Student: The target is an actinomycete fatty acid metabolism regulator protein: MRSESGSIGRSGTFTEAARRAQIMDAAIATVNDVGYHRASLAQIAARAGIAKSIISYHFEGKEQLLLYVIDEVFTGVEEATRAAVAAAVAAADDPAARLAAFARGYLTFVRDHREEMIAAVEIAVSHRDGDGVPLYLAESDEENALLEGMVADGIAAGQFRQVDLTVARTTVIHALDGALTRSQIDAGVDLDAYGDQLIPMLLAALGYRPDG

The starting minibinder is: ETKAERRKRFLERFKKEKEEAKKDLEEIEEEIEELADSGDIEEMAELMAEYYLVKRYIRNLKKLMKSLQQ

Here is the predicted structure of the unmutated complex.
Amino acid sequence: MRSESGSIGRSGTFTEAARRAQIMDAAIATVNDVGYHRASLAQIAARAGIAKSIISYHFEGKEQLLLYVIDEVFTGVEEATRAAVAAAVAAADDPAARLAAFARGYLTFVRDHREEMIAAVEIAVSHRDGDGVPLYLAESDEENALLEGMVADGIAAGQFRQVDLTVARTTVIHALDGALTRSQIDAGVDLDAYGDQLIPMLLAALGYRPDG
Amino acid sequence: ETKAERRKRFLERFKKEKEEAKKDLEEIEEEIEELADSGDIEEMAELMAEYYLVKRYIRNLKKLMKSLQQ
């Protein structure tokens, strides 16, 4: 049984979290409807059914709100892929299985969060920082290290052929991004079945042989 | 209100929200410890969901603050 003071204190935190989630959901829908450049705080507020001043209370401006959306969505991808890899490590600790789990976790996230992923990608390709650099060109050393590490481990274990790690990572990520694009073309696509075809193809491209 | 004044106002607000959320997280951690001896699975699941929500909220506040310092 929880204490009343804990519930009271957390009530304020939960209220703020729920409001930002509501604003984020409306921002995602608005970006997907009109694109990054035409999305405005007024349109987002109208879609959320709230006053624009409520958005301006929570976010310094449109740029901060849309970067918040990106951060939330890509954190979700990272959490899903790391959880899938961790489960594979617990089962067999096999580099090829880890890479397959990574790819499956990614596809599962796309299946379950398609609209969020579409909006996040639109923002990432459209956003420019103060130096004019698009956000999608910014790389995360941590994310790159996870994927490249799995490929490197597979090479060391003799499961994969010698390949440039950057090229391998880029190939895997772009193939997975293709699934998102496919889901935009065909909303009825079965991404689980898609992954059943794609994942063995990716492993084979790295030289992996499932029978040895 | 200048851009610098708006940025400072938001940074101060986010810092306050983060401090409040950290207190909430400590309370949830204490409740989890107490409940672990009782073994109530449903109540534990609710506390873990609250724990995750508050941790994510704090992480998001840190990101919002970082975006204003660049």
């Amino acid at each position: 049984m929880r204490s009343e003071s804990g519930s009271i204190g957390r009530s304020g935190t939960f209220t703020e979290a729920a409001r930002r989630a509501q604003i984020m959901d409306a921002a995602i829908a608005t970006v997907n409807d009109v694109g990054y450049h035409r999305a405005s705080l007024a349109q987002i507020a109208a879609r959320a059914g709230i006053a624009k001043s409520i958005i301006s209370y929570h976010f310094e401006g449109k740029e901060q709100l849309l970067l918040y959306v990106i951060d939330e969505v890509f954190t979700g991808v990272e959490e899903a892929t790391r959880a899938a890899v961790a489960a594979a490590v617990a089962a067999a600790d096999d580099p090829a299985a880890r890479l397959a789990a990574f790819a499956r976790g990614y596809l599962t996230f796309v299946r379950d969060h398609r609209e969020e992923m579409i909006a996040a990608v639109e923002i990432a390709v459209s956003h420019r920082d103060g130096d004019g650099v698009p956000l999608y060109l910014a790389e995360s050393d941590e994310e790159n290290a996870l994927l490249e590490g799995m490929v490197a481990d597979g090479i060391a274990a003799g499961q994969f052929r010698q390949v440039d790690l950057t090229v391998a990572r880029t190939t895997v990520i772009h193939a997975l991004d293709g699934a998102l694009t496919r889901s935009q073309i065909d909303a009825g696509v079965d991404l689980d079945a898609y992954g059943d075809q794609l994942i063995p193809m990716l492993l084979a491209a790295l030289g992996y042989r499932p029978d040895g | 209100e200048t851009k610098a004044e708006r940025r400072k106002r938001f940074l101060e607000r986010f810092k306050k929200e983060k401090e409040e959320a950290k207190k909430d997280l400590e309370e949830i951690e204490e409740e989890i410890e107490e409940l672990a001896d009782s073994g109530d699975i449903e109540e534990m699941a609710e506390l873990m969901a609250e724990y995750y929500l508050v941790k994510r909220y704090i992480r998001n506040l840190k990101k919002l603050m970082k975006s204003l310092q660049q």

How does it sit?

Tutor: Two binder helices lie against a mostly helical site. The first runs from the target's Glu60 loop to its Arg10, while the second crosses target Phe14, Glu72, Tyr68 and Gln64. All structures and binding outcomes here are computed, not measured.

Student: Should I prioritize Phe14Leu/Glu50Lys?

Tutor: No, predicted binding falls. Binder Glu50, on the second helix, forms salt bridges with target Arg2 and Arg10. Lysine loses these and keeps only the packing against target Phe14. Charge reversal is a plausible cause, though the binder's smaller Leu14 may contribute.

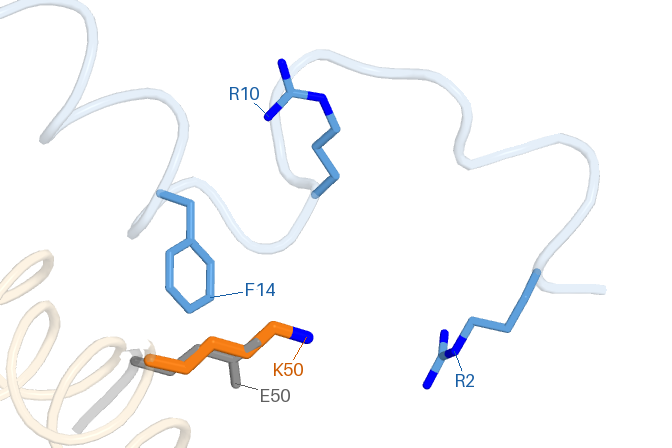
Glu50Lys beside target Arg2, Arg10 and Phe14, with the old side chain gray, the new orange and target residues blue. Each close-up shows one of several predicted models, with close polar atoms joined by dashes; the text counts only contacts that most of the models share.

Student: How does Ile28Ala/Arg56Leu rank against the template, our best design so far?

Tutor: The template is predicted to bind more strongly. Binder Ile28 rests against target Arg10, and binder Arg56 pairs with target Glu72 and Glu79. Neither replacement holds a steady contact, so either loss could matter.

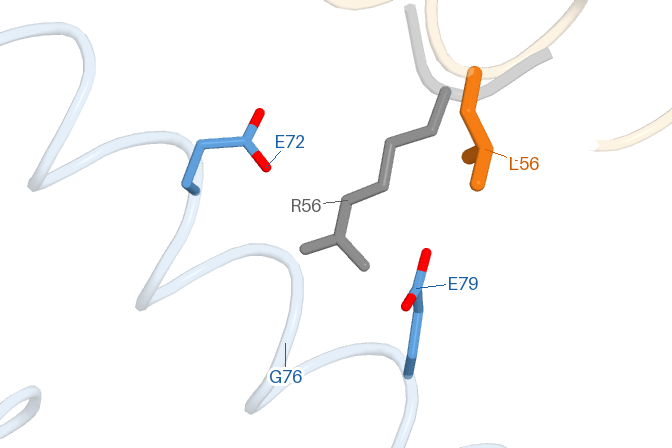
Arg56Leu beside target Glu72 and Glu79.

Student: Would binding be better or worse after Phe14Trp/Tyr52Met?

Tutor: Worse, by prediction. Binder Trp14 packs against target Gln64, which phenylalanine only grazes, while binder position 52 stays off the interface. Binder Arg6 loses its packing with target Glu60, but the contacts offer no clear explanation.

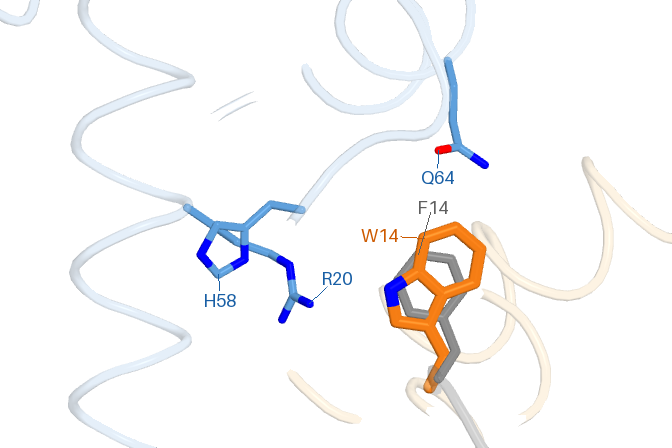
Phe14Trp beside target Arg20, His58 and Gln64.

Student: Does Arg9Lys/Leu53Met outperform the template?

Tutor: No, they are predicted to perform alike. Binder position 9 has no lasting contact, and methionine, also hydrophobic, takes over leucine's place against target Phe14.

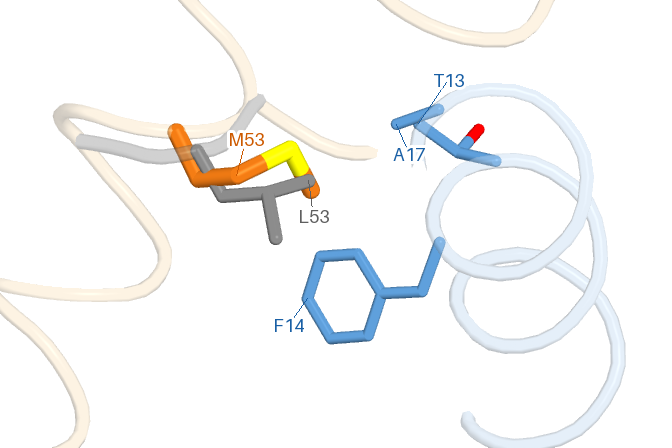
Leu53Met beside target Thr13, Phe14 and Ala17.

Student: Is Glu27Thr/Glu31Tyr worth prioritizing?

Tutor: No, predicted binding falls sharply, and the variant cannot be placed reliably. In the template, binder Glu27 only skims the target, whereas binder Glu31 pairs with target Arg10. Losing that salt bridge seems the likelier problem.

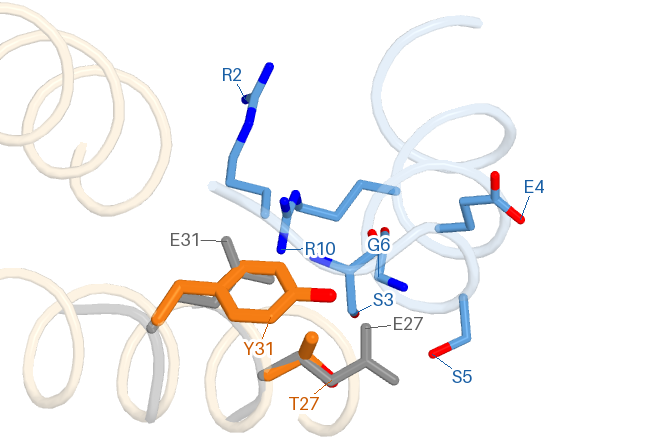
Glu27Thr/Glu31Tyr overlaid on the template's pose, near target Ser5, Gly6 and Arg10.

Student: Which binds more strongly, Glu46His/Asn60Met or the template?

Tutor: The template, in the prediction. Binder Asn60 hydrogen-bonds to target Tyr68 and Glu72, while methionine offers only packing, against target Arg20 and Tyr68. The polar bonds may matter, though binder position 46 also loses a faint contact with target Arg2.

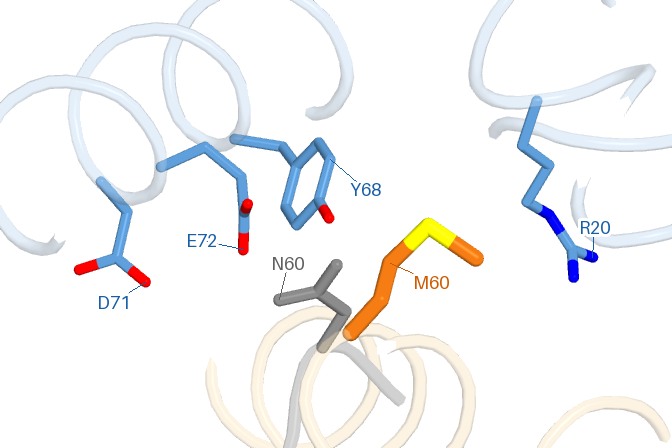
Asn60Met beside target Arg20, Tyr68 and Glu72.

Student: Would Arg13Lys/Glu46Lys bind better or worse?

Tutor: Better, as modelled, so it becomes the template. Binder Lys13 still leans on target Tyr57, but loses arginine's hydrogen bond to that backbone and sits near the target's positive Arg20. Binder Lys46 has no stable partner. Elsewhere, binder Lys63 gains a hydrogen bond to target Thr75, and binder Leu64 reaches target Arg20. The edited residues' own contacts don't explain the gain.

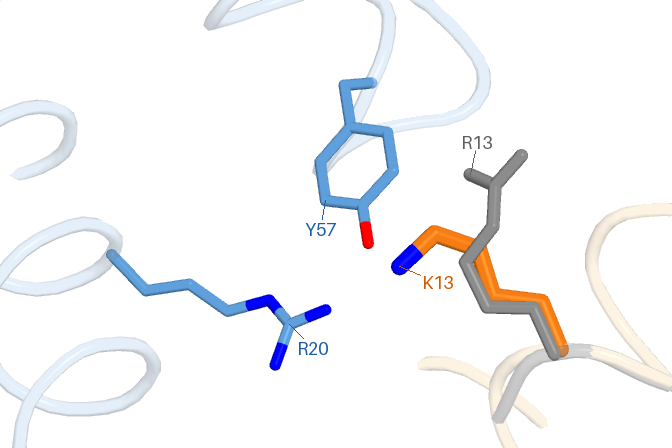
Arg13Lys beside target Arg20 and Tyr57.

Student: Does Phe14Tyr/Tyr57Ile outperform this template?

Tutor: Yes, it is predicted to, and both edits carry forward. Binder Tyr14, with its added hydroxyl, keeps the packing against target Gln64 and hydrogen-bonds to both that residue and the target's His58 backbone. Binder Ile57 still touches target Thr13 and Ala17 but trades target Glu16 for Phe14, a natural partner for a hydrophobic side chain. Either edit could be responsible.

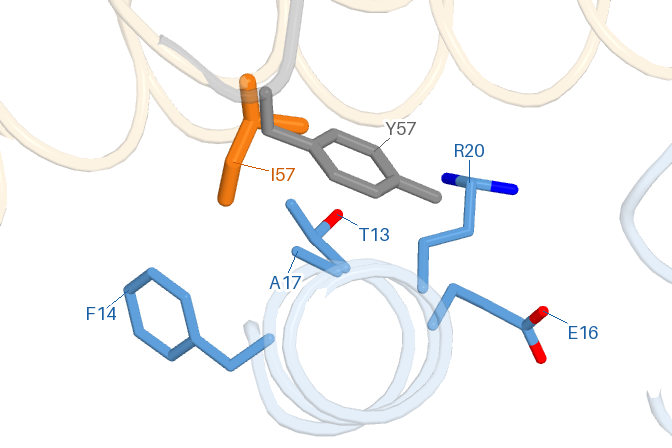
Tyr57Ile beside target Thr13, Phe14, Glu16 and Ala17.

Student: Should Glu31Asp/Leu64Pro be a priority?

Tutor: No, expected binding drops steeply, with no dependable docking. Binder Leu64 nestles among target Arg20, Phe59, Gln64 and Tyr68, and proline probably disrupts both that packing and the helix. The binder's shorter Asp31 might also struggle to reach target Arg10.

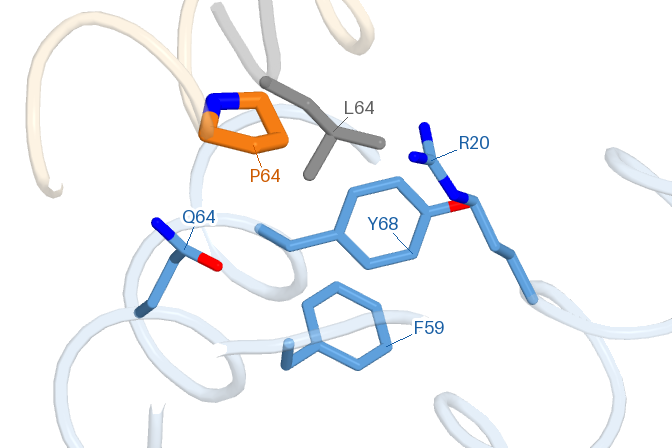
Leu64Pro with target Arg20, Phe59, Gln64 and Tyr68.

Student: Where does Lys63Phe/Met65Ile rank against the template?

Tutor: The variant is predicted to be stronger and becomes the template. Binder Phe63 gives up lysine's polar bonds to target Glu72 and Thr75 and lies against target Leu67, Tyr68 and Asp71. A ring plausibly suits that partly hydrophobic patch. Binder position 65 makes no steady contact either way, but an indirect contribution remains possible.

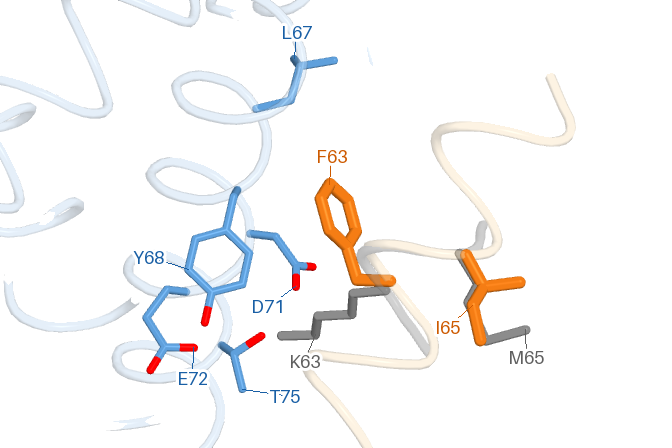
Lys63Phe/Met65Ile with target Leu67, Tyr68, Asp71, Glu72 and Thr75.

Student: Is binding better or worse with Glu20Thr/Leu68Thr?

Tutor: Neither, it is expected to be similar. Binder position 20 only brushes target Thr13 in both forms. Binder Thr68 stays against target Glu60 and adds a hydrogen bond to target Gln64, without evident benefit.

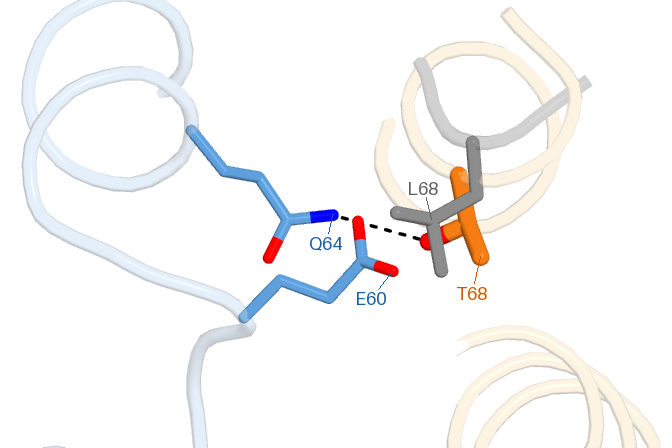
Leu68Thr beside target Glu60 and Gln64.

Student: Does Phe10Ile/Glu27Ser beat the template?

Tutor: No, their computed binding is alike. Binder Phe10 covers target Tyr57 through Glu60, while isoleucine keeps just the loop residues Phe59 and Glu60, which may be enough. Binder position 27 remains marginal to target Arg10.

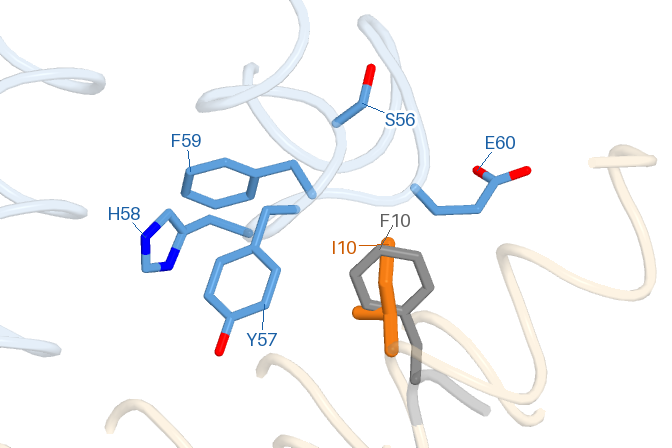
Phe10Ile beside target Tyr57, His58, Phe59 and Glu60.

Student: Should I favor Ala36Ile/Asn60Glu when choosing binders to make?

Tutor: There is no particular reason to, as predicted binding is about unchanged. Binder position 36 is off the interface. Binder Glu60 sits near the target's like-charged Glu72 but keeps the hydrogen bond to target Tyr68. The earlier methionine at this position lacks that bond, which hints that it is the useful one.

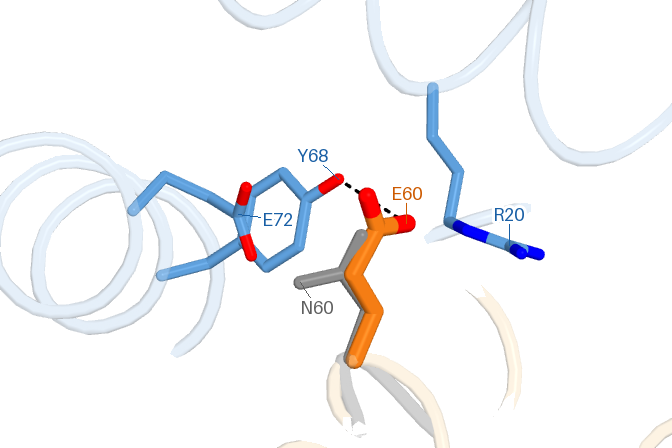
Asn60Glu beside target Arg20, Tyr68 and Glu72.

Student: Which is stronger, Ala21Arg/Leu61Asp or the template?

Tutor: The template, by a wide predicted margin. Both original residues have only glancing contacts, whereas binder Arg21 hydrogen-bonds to target Thr13 and binder Asp61 pairs with target Arg20. However, the first helix loses contacts with target Glu16 and His58. Perhaps putting charges at these nonpolar positions disturbs how the binder's helices pack.

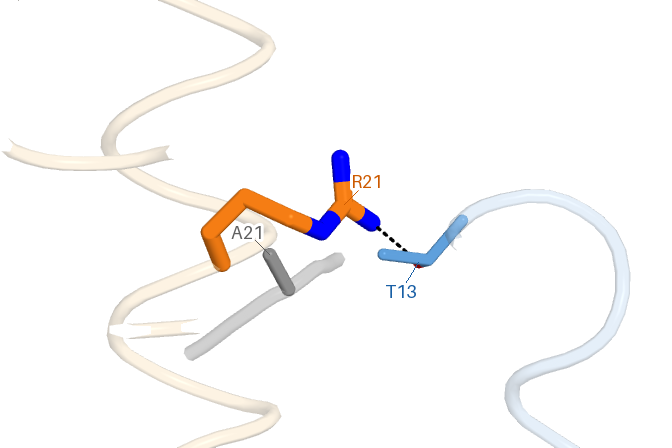
Ala21Arg beside target Thr13.

Student: Would the binder hold the target more or less tightly after Ile28Arg/Val54Ile?

Tutor: Neither, the predictions are similar. Binder Arg28 preserves the packing against target Arg10 despite their like charges, and binder Ile54 meets target Phe14 as valine does.

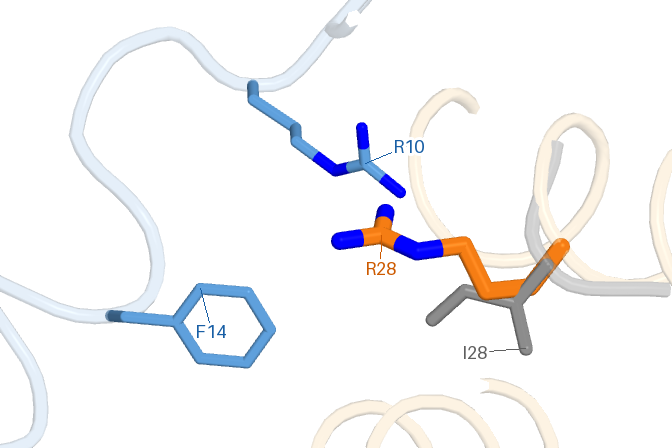
Ile28Arg beside target Arg10 and Phe14.

Student: Does Lys13Trp/Arg56Asn outperform the template?

Tutor: No, it is predicted to underperform badly. Binder Trp13 touches target Glu16 and Tyr57 but cannot form the salt bridge lysine now makes with that glutamate. Binder Asn56 scarcely reaches target Glu72, losing arginine's bridges to it and to target Glu79. Lost charge pairing at either position could explain the drop.

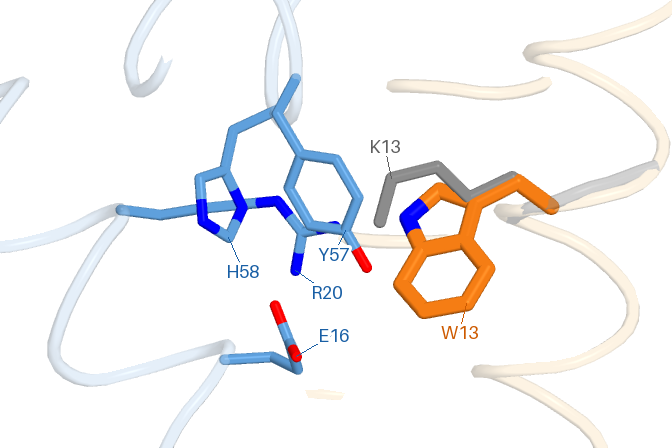
Lys13Trp beside target Glu16, Arg20 and Tyr57.

Student: Would you prioritize Arg56Glu/Leu64Gly?

Tutor: No, predicted binding falls heavily, and no trustworthy pose emerges. Binder Glu56 would face the target's acidic Glu72 and Glu79, while glycine removes leucine's packing and tends to loosen helices. Both probably hurt.

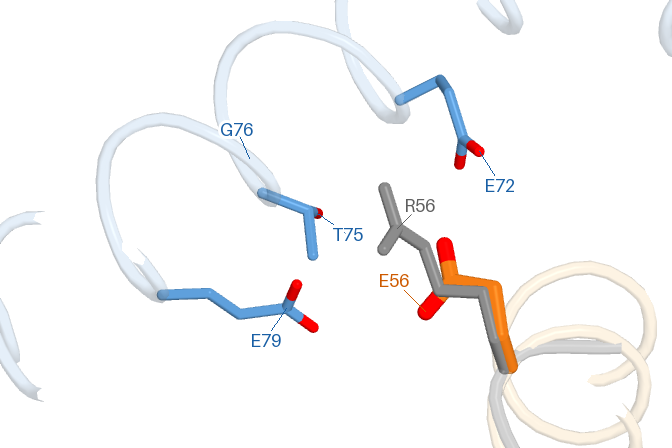
Arg56Glu overlaid on the template's pose, near target Glu72 and Glu79.

Student: Which design comes out best?

Tutor: The one carrying Arg13Lys/Phe14Tyr/Glu46Lys/Tyr57Ile/Lys63Phe/Met65Ile, which has a confidently modelled interface and far better predicted binding than the start: ETKAERRKRFLEKYKKEKEEAKKDLEEIEEEIEELADSGDIEEMAKLMAEYYLVKRIIRNLKFLIKSLQQ

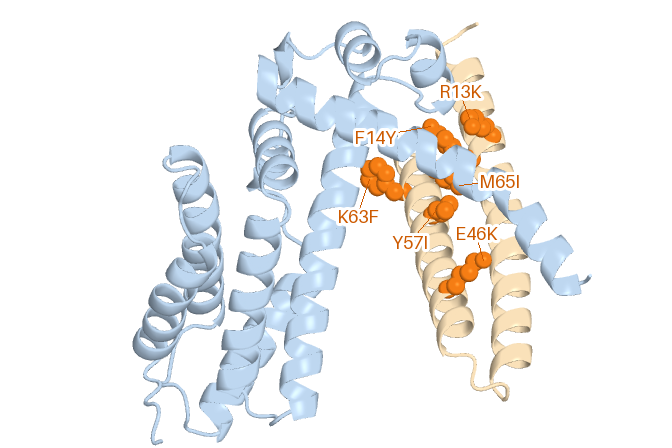
The final complex, with the target pale blue, the binder pale orange and side chains that differ from the start as orange spheres.

Student: What does this target want from a binder?

Tutor: The predictions favor hydrophobic packing flanked by matched charges, though paired edits leave individual credit uncertain. Binder Leu53, Val54 and Ile57 cover target Phe14, with methionine tolerated at 53 and isoleucine at 54. Binder Phe63 and Leu64 pack around target Tyr68, and phenylalanine or isoleucine at binder position 10 covers the target loop.

For polar contacts, they favor binder Tyr14 bonding to target His58 and Gln64, and a hydrogen-bonding partner for target Tyr68 at binder position 60. Binder Glu31 and Glu50 match target Arg10, binder Lys13 matches target Glu16, and binder Arg56 matches target Glu72 and Glu79.

They argue against removing those charges and, in the binder, against leucine or tryptophan at 14, proline or glycine at 64, and charging 21 and 61 together, even when new contacts appear.